Designing a nanobody against a fungal Dopa 4,5-dioxygenase

We begin with a glutamate in a helix near the end of the target chain, offering a binder both a charged side chain and a backbone for hydrogen bonding. Our target is a fungal Dopa 4,5-dioxygenase, and our binder is a nanobody. All structures and outcomes here are computational predictions, and none has been tested by experiment.

Target sequence: MGWDLSELKEFHFHVYFFQNNKASRDKAHQLRKDIEQLTAEGHFVAVPLKNAFNEEPRGPHPCGSFEVWCPREYLSQVLSFFILNRRGLSILIHPLSRHEVLDHTERSMWLGTPYPLDITALQEELDEVPFQYPELGLGYSAK

Starting nanobody: EVQLVESGGGVVQPGGSLRLSCVASRIGYKMAFMAWYRQTPGNQRDWLATIRVDDKTFYADSVKGRFTVSRDNAKNTVYLQMNSLRPEDTALYYCRDVIGDYWGQGTLVTVSS

Predicted structure:
């Protein structure tokens, strides 16, 4: 059976912060602004979801967090940015596939200290891969 | 904070051409990931075309070959050139900053004989 080295085409970065600590929250807010600015200026594509800046635990996430969508085409650049600039915040990096639990566990990576996730908030298997920004023509929507 | 303004809509005959423009109200605003949509009454907005920061473009099948999206960085303007227009192209046309999720008010295009 041959390898499909291009199967995974879209990723999330989840940036965690301690919501009751102002310095931690401020670092998270600044990091989100930096990503927004770099994407708007065309250095890479990474989309912080506007309604996903959580100042409380939500879904699988055990503390404050925000989520960034990133297509495969820009993964190395966005990863490099976070490696150098995460300001000590922990970051979960996972693919978007049909297997949500595996994506957040066996298939995930962490920058910094890993945190336990509430996997009961996730599905084992979806009918199809998620399509979050098809109008960009990147990731699963690349033609 | 950012206002996008479309212009260039109007009435044309089938087979005709029209060029739409989209400008941002804020000086220095970069239009890095811009798309065009259209909407008919009672329907969702349909994606038509996107231009990325590196000027790569792509199109919905319904308009490929007839519509061209482009950008003039000196004028901070994005265009939609529409050729071989058909009555079914009649719609309200919007530009959108896809990443920032800013929309214009739309410009009306009517294709009728």
């Amino acid at each position: 059976m041959g390898w499909d080295l291009s199967e995974l085409k879209e990723f999330h970065f989840h940036v965690y912060f301690f919501q009751n600590n102002k310095a931690s929250r401020d670092k998270a807010h600044q990091l989100r602004k930096d990503i927004e600015q770099l994407t708007a200026e065309g250095h890479f594509v990474a989309v912080p979801l506007k309604n996903a800046f959580n100042e409380e635990p939500r879904g699988p996430h055990p503390c404050g967090s925000f989520e960034v969508w990133c297509p495969r085409e820009y993964l190395s650049q966005v990863l490099s940015f976070f490696i150098l600039n995460r300001r000590g915040l922990s970051i979960l990096i996972h693919p978007l596939s049909r297997h949500e639990v595996l994506d957040h566990t066996e298939r995930s990576m962490w920058l910094g200290t890993p945190y336990p996730l509430d996997i009961t908030a996730l599905q084992e298997e979806l009918d199809e891969v998620p399509f979050q920004y098809p109008e960009l023509g990147l990731g699963y929507s690349a033609k | 904070e950012v206002q996008l303004v479309e212009s260039g809509g109007g009435v044309v005959q089938p087979g005709g051409s029209l060029r739409l423009s989209c400008v941002a109200s804020r000086i220095g605003y970069k239009m890095a990931f811009m798309a065009w949509y259209r909407q008919t009454p009672g329907n969702q907005r349909d994606w038509l075309a996107t231009i990325r920061v590196d000027d790569k473009t792509f199109y919905a099948d319904s308009v490929k070959g007839r519509f061209t999206v482009s950008r003039d960085n000196a004028k901070n303007t994005v265009y939609l050139q529409m050729n071989s227009l058909r009555p079914e192209d009649t719609a309200l046309y919007y530009c959108r900053d896809v990443i920032g999720d800013y929309w214009g008010q739309g410009t009306l295009v009517t294709v009728s004989s």

Numbering runs sequentially along each chain, not by an antibody scheme. The glutamate is the target's E135, which forms a salt bridge with the binder's R96. At each step we edit the binder and compare it with the baseline, the best design so far.

1. Our first edits are T50V and R52Y, both in CDR2. T50 hydrogen-bonds to the backbone of target E135, while R52 only grazes target L136. The calculation strongly disfavors the pair, and the variant cannot be placed reliably. Valine has threonine's shape without its hydroxyl, so a lost hydrogen bond is a plausible cause, though the tyrosine may share the blame.

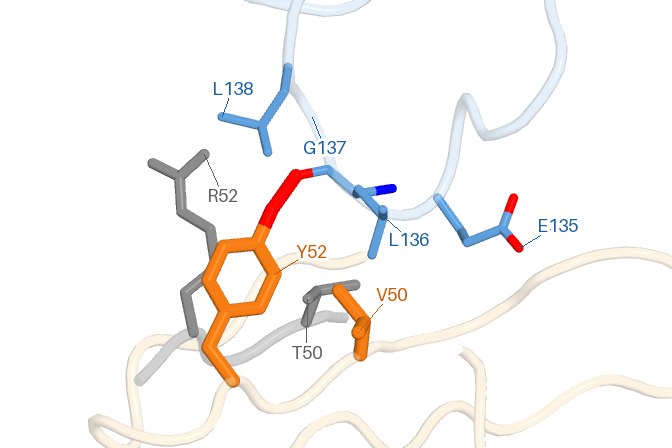
T50V and R52Y near target E135, L136, G137 and L138, with old side chains gray, new ones orange and target residues blue. These views use one predicted model apiece and draw its polar contacts as dashes; the discussion ignores those that don't recur across predictions.

2. Next come R52T and, in CDR3, G100Y. The arginine brushes target L136, and the glycine brushes target K50. This combination is predicted to diminish binding. The pose shifts: T52 has no lasting contact, Y100 rests against target E36, binder V98 meets target Y133, and binder D101 forms a salt bridge with target K50. These gains apparently fail to repay the shorter side chain at 52 or the shift itself.

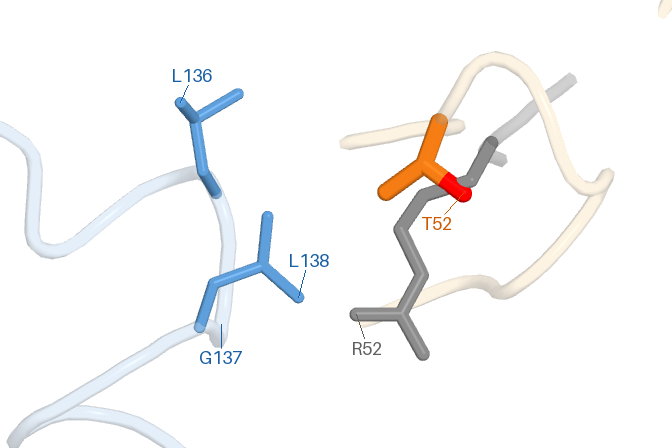
R52T beside target L136, G137 and L138.

3. Now we try T50N with D101L. T50 bonds to the target's E135 backbone, and D101, in CDR3, lies against target K50. The pair is predicted to be highly deleterious. No dependable complex emerges, so we can only infer why: asparagine may hold its polar group at the wrong reach, and leucine removes a negative charge beside a lysine.

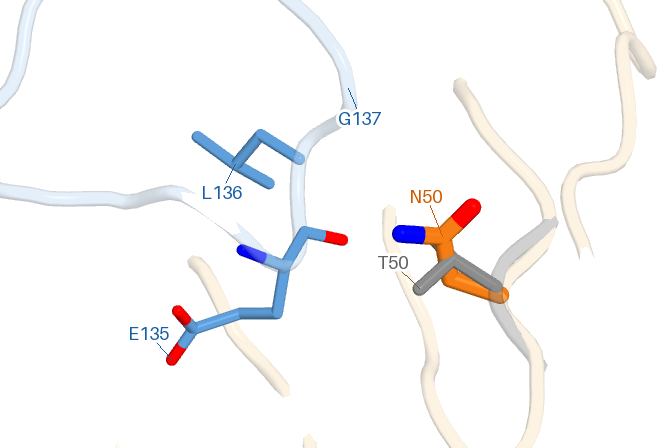
T50N laid onto the earlier design's pose, near target E135, L136 and G137.

4. We pair T50N with D101E, replacing the same partners of target E135 and K50. Predicted binding drops sharply, again without a reliable placement. Keeping the negative charge at 101 does not rescue the design, which points toward the shared T50N without proving it responsible.

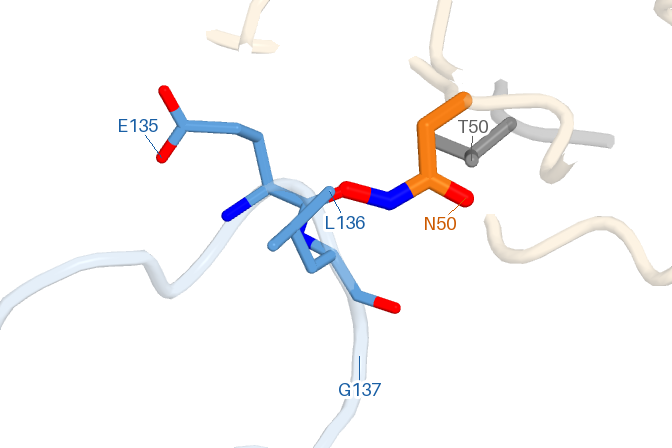
T50N with target E135, L136 and G137.

5. Here we make V53L in CDR2 and I99V in CDR3. V53 sits against target G42, and I99 against target T39. The calculation disfavors this variant, and its position on the target is uncertain. Both edits keep hydrophobic character, so size or shape may matter, with one side chain growing and the other shrinking.

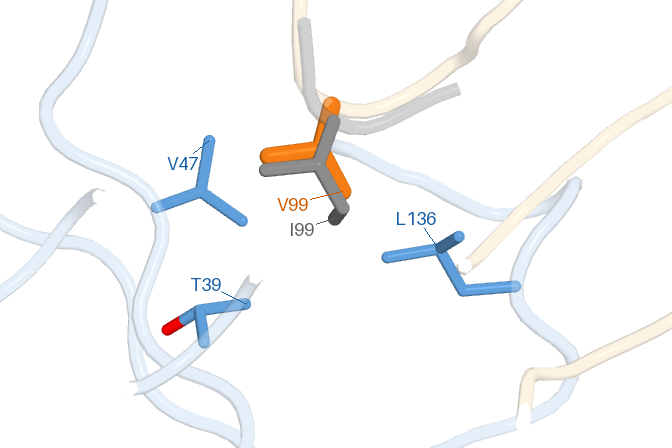
I99V among target T39, V47 and L136.

6. This step combines F33Y in CDR1 with T50F. F33 leans on target L136, and T50 supplies its hydrogen bond to target E135. The edits are predicted to diminish binding greatly, and no trustworthy pose results. A phenyl ring at 50 cannot make that bond and needs far more room, so it could mask whatever the tyrosine does.

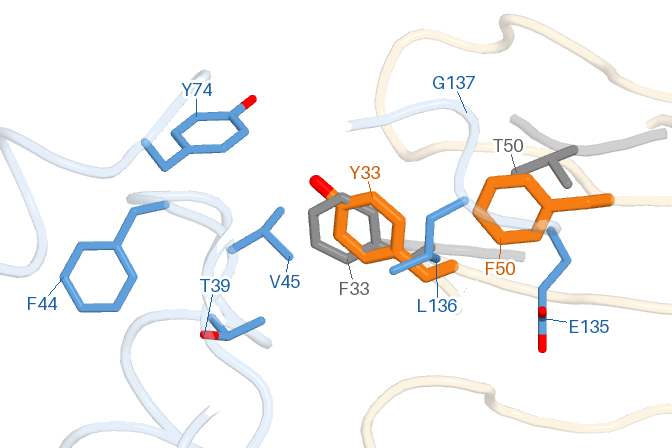
F33Y and T50F with target T39, V45, E135, L136 and their neighbors.

7. Within CDR1, we try A32I and F33M. The alanine touches target A40, and the phenylalanine touches target L136. The calculation comes out heavily against them and finds no convincing arrangement. Isoleucine may crowd the target's helix, while flexible methionine gives up a flat aromatic surface.

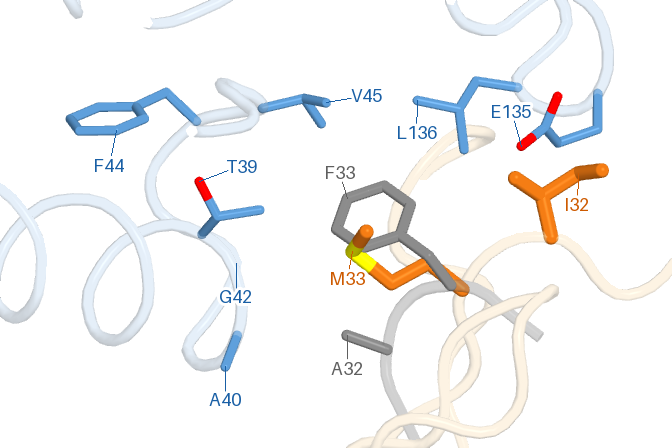
A32I and F33M near target T39, A40, V45 and L136.

8. Back in CDR2, the edits are R52Q and F58N. R52 makes glancing contact with target L136, and F58 lies over target G137. Together they are predicted to be strongly deleterious. With no reliable pose to inspect, we cannot separate the loss of arginine's reach and charge from the loss of the ring.

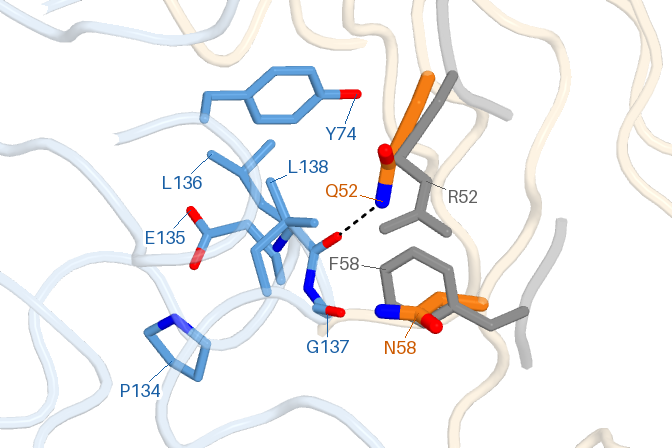
R52Q and F58N near target E135, L136, G137 and L138.

9. We now combine F58N with V98I in CDR3. F58 covers target G137, while V98 just reaches target L136. The pair is predicted to boost binding and becomes the baseline. N58 hydrogen-bonds to the target's E135 backbone, and I98 settles against target L136. Elsewhere, binder R52 gains contact with target L138, binder I99 leaves target T39, and binder K64 approaches the like charge of target K143. The new bond and fuller hydrophobic contact probably outweigh those costs, though neither edit is isolated. Since N58 is tolerated here, R52Q becomes the likelier culprit in step 8.

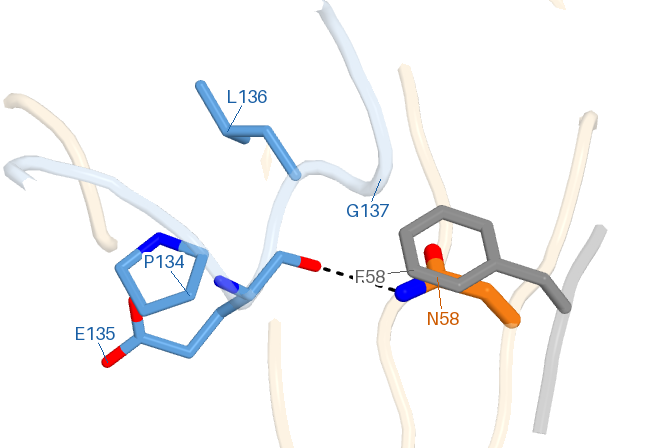
F58N beside target P134, E135, L136 and G137.

10. With N58 and I98 in place, we make T50V and D54W in CDR2. T50 both touches target E135 and bonds to its backbone, while D54 skims target Y74. The calculation strongly disfavors the result. V50 contacts target E135 and L136, and W54 bonds to the backbone of target G42, but the hydrogen bonds from binder positions 50 and 58 to the E135 backbone are gone. The exchange suggests that nonpolar contact is a poor substitute for those bonds.

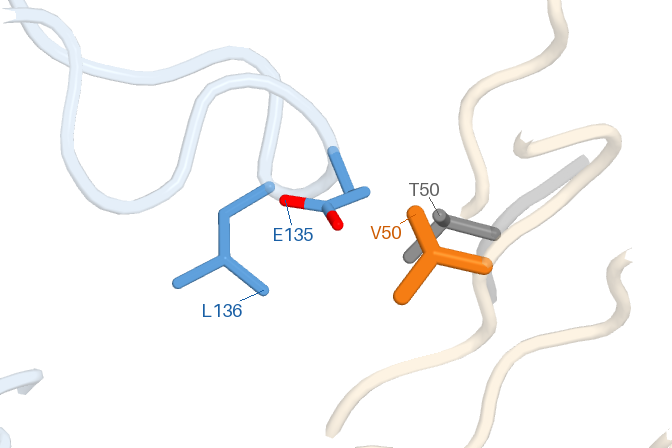
T50V against target E135 and L136.

11. Next we make F33Y and G100N. F33 nestles among target T39, V45 and L136, and the backbone of G100 hydrogen-bonds to target K50. These edits are predicted to be beneficial, and we carry both into the baseline. Y33 keeps the ring's contacts and adds a hydrogen bond to the target's T39 backbone. N100 preserves the bond to K50, while binder V53 loosens from target G42. The added hydroxyl is the visible explanation, although the asparagine may also contribute.

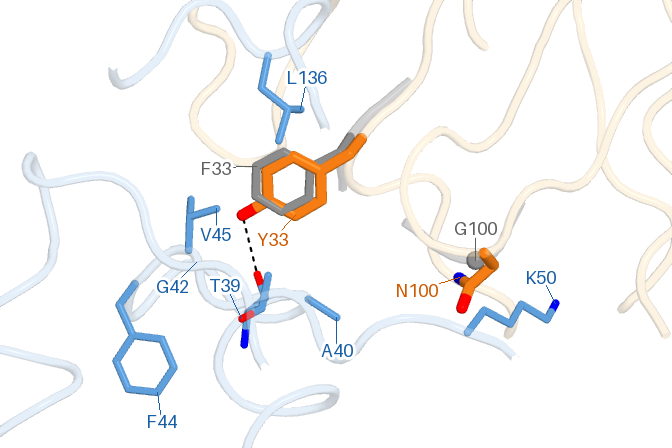
F33Y and G100N with target T39, V45, K50, L136 and nearby residues.

12. From this baseline we try A32L and D101E. A32 rests on target A40, and D101 now has no persistent target contact. The pair is predicted to diminish binding substantially. L32 reaches target A40 and G42, E101 meets target K50, binder R52 bonds to the target's G137 backbone, and binder I99 regains target T39. However, binder Y33 loses both its bond and its contact with T39, and framework Y37 pulls away from target E135. The larger leucine may be displacing the neighboring tyrosine.

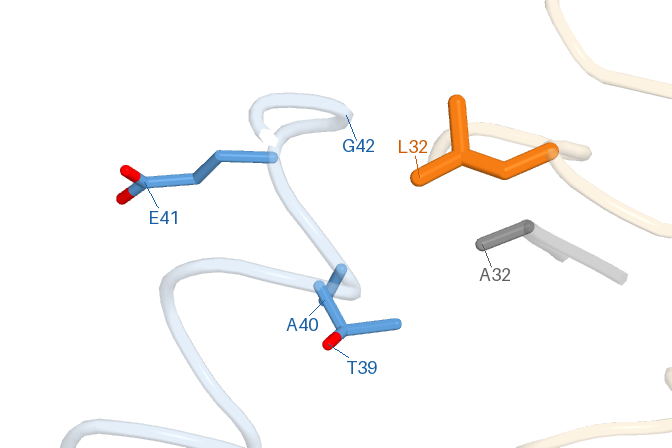
A32L beside target T39, A40, E41 and G42.

13. We try A32L with V53P. A32 touches target A40, while V53 lightly brushes target T39, A40 and G42. Again the calculation is strongly unfavorable. P53 makes no steady contact, and L32 spreads onto target G42. Binder Y33 trades target T39 for L138, binder R52 trades target L138 for the G137 backbone, and binder I99 returns to T39. Both leucine variants thus detach Y33 from T39, strengthening the inference that position 32 has little room.

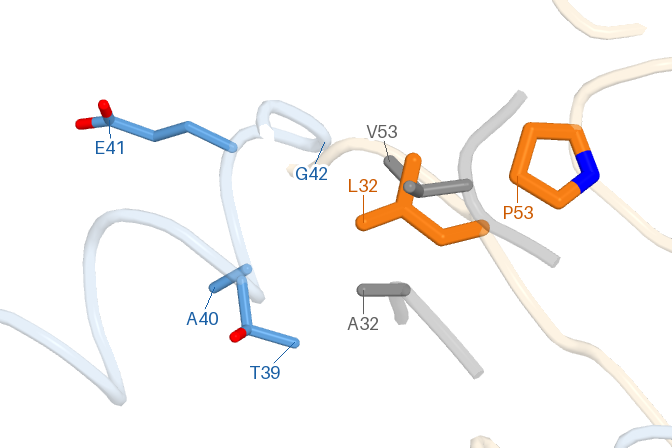
A32L and V53P near target T39, A40, E41 and G42.

14. Now the edits are Y33V and I99P. Y33 bonds to the target's T39 backbone and contacts T39, V45 and L136, while I99 lies against target V47. The change is predicted to be severely deleterious. V33 only grazes V45 and L136, and P99 touches T39. Binder V53 regains target G42, but binder T50 fits less closely against target E135, and framework D61 loses its salt bridge with target K143. Valine seems too short to replace the ring, and proline may reshape CDR3.

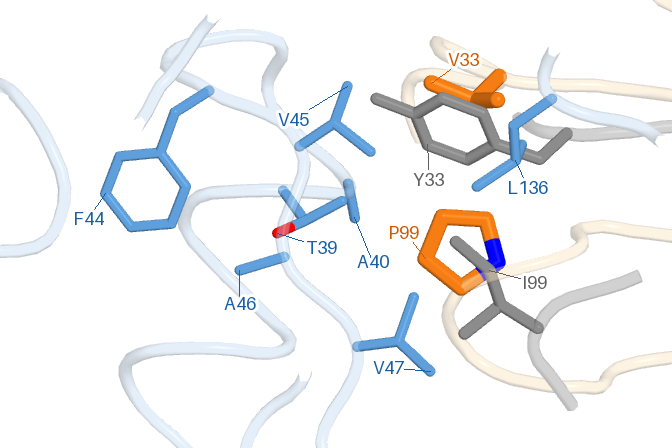
Y33V and I99P among target T39, V45, V47, L136 and their neighbors.

15. We turn to T50Y and I99E, replacing the threonine bonded to target E135 and the isoleucine against target V47. The calculation disfavors them by a wide margin and yields no dependable pose. Tyrosine's hydroxyl probably sits too far out to stand in for threonine's, and glutamate brings charge to a hydrophobic contact.

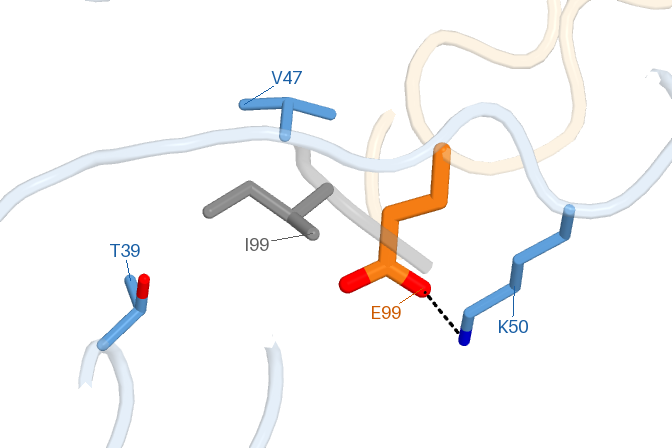
I99E near target T39, V47 and K50.

16. Here we make R52Y and I99D. R52 lies along target L138, and I99 along target V47. This pair is predicted to diminish binding markedly, and the binder's placement is unresolved. Aspartate is likely a poor partner for valine, and a rigid ring may not follow the path of arginine's flexible chain.

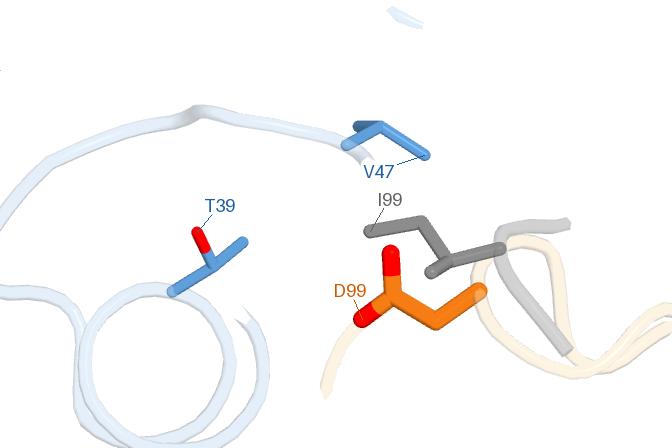
I99D laid onto the earlier design's pose, near target T39 and V47.

17. This step trims two side chains, with V53A and I98A. V53 skims target T39, A40 and G42, while I98 presses against target E135 and L136. The result is predicted to be highly deleterious, with no credible pose. Because I98 makes the closer contacts, its loss is the likelier cause, though the edits are not tested separately.

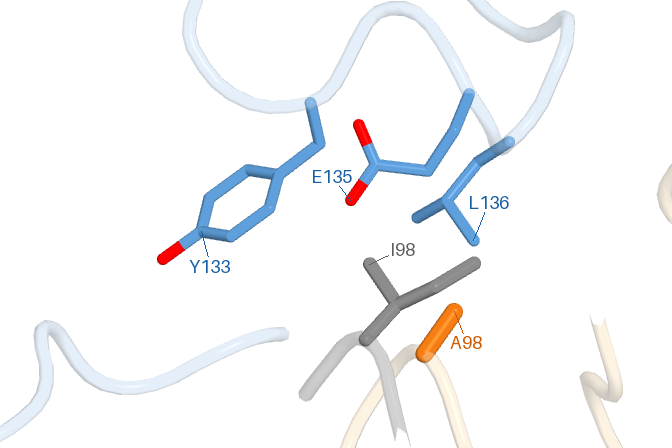
I98A beside target Y133, E135 and L136.

The best design overall is the baseline from step 11, carrying F33Y, F58N, V98I and G100N. The calculation strongly favors it over the start, although its modeled interface is only moderately confident.

Final nanobody: EVQLVESGGGVVQPGGSLRLSCVASRIGYKMAYMAWYRQTPGNQRDWLATIRVDDKTNYADSVKGRFTVSRDNAKNTVYLQMNSLRPEDTALYYCRDIINDYWGQGTLVTVSS

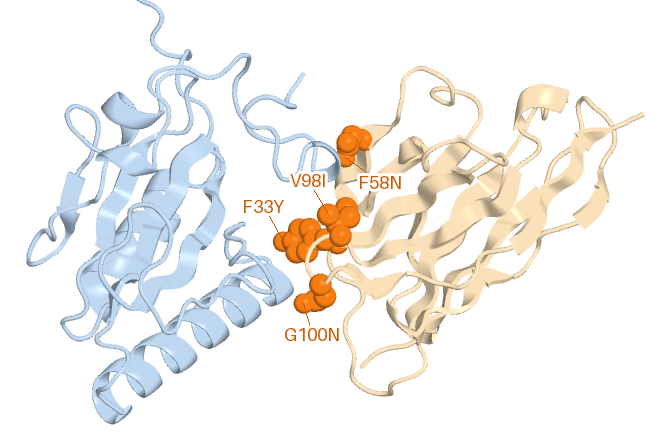
The whole final complex, with the target pale blue, the binder pale orange and side chains that differ from the start as orange spheres.

So what does this target want? The predictions favor surrounding its E135 with polar partners: binder R96 for a salt bridge, Y37 for a hydrogen bond, and compact T50 and N58 for bonds to the backbone, with framework W47 alongside. They favor hydrophobic contact next door, with binder I98 on target L136, I99 on target V47 and the long R52 side chain on target L138. At binder position 33 they favor tyrosine, whose ring meets target V45 and L136 while its hydroxyl can reach the T39 backbone. At the edges, the binder's N100 backbone bonds to target K50, and D61 pairs with target K143.

The predictions argue against replacing the binder's T50 or R52, enlarging A32, shrinking the side chains at 33 or 98, or putting an acid at 99. Because every edit comes in a pair, these warnings are inferences. The recurring lesson is that extra contacts do not improve predicted binding when the hydrogen bonds to the target's backbone at E135 or T39 are lost along the way.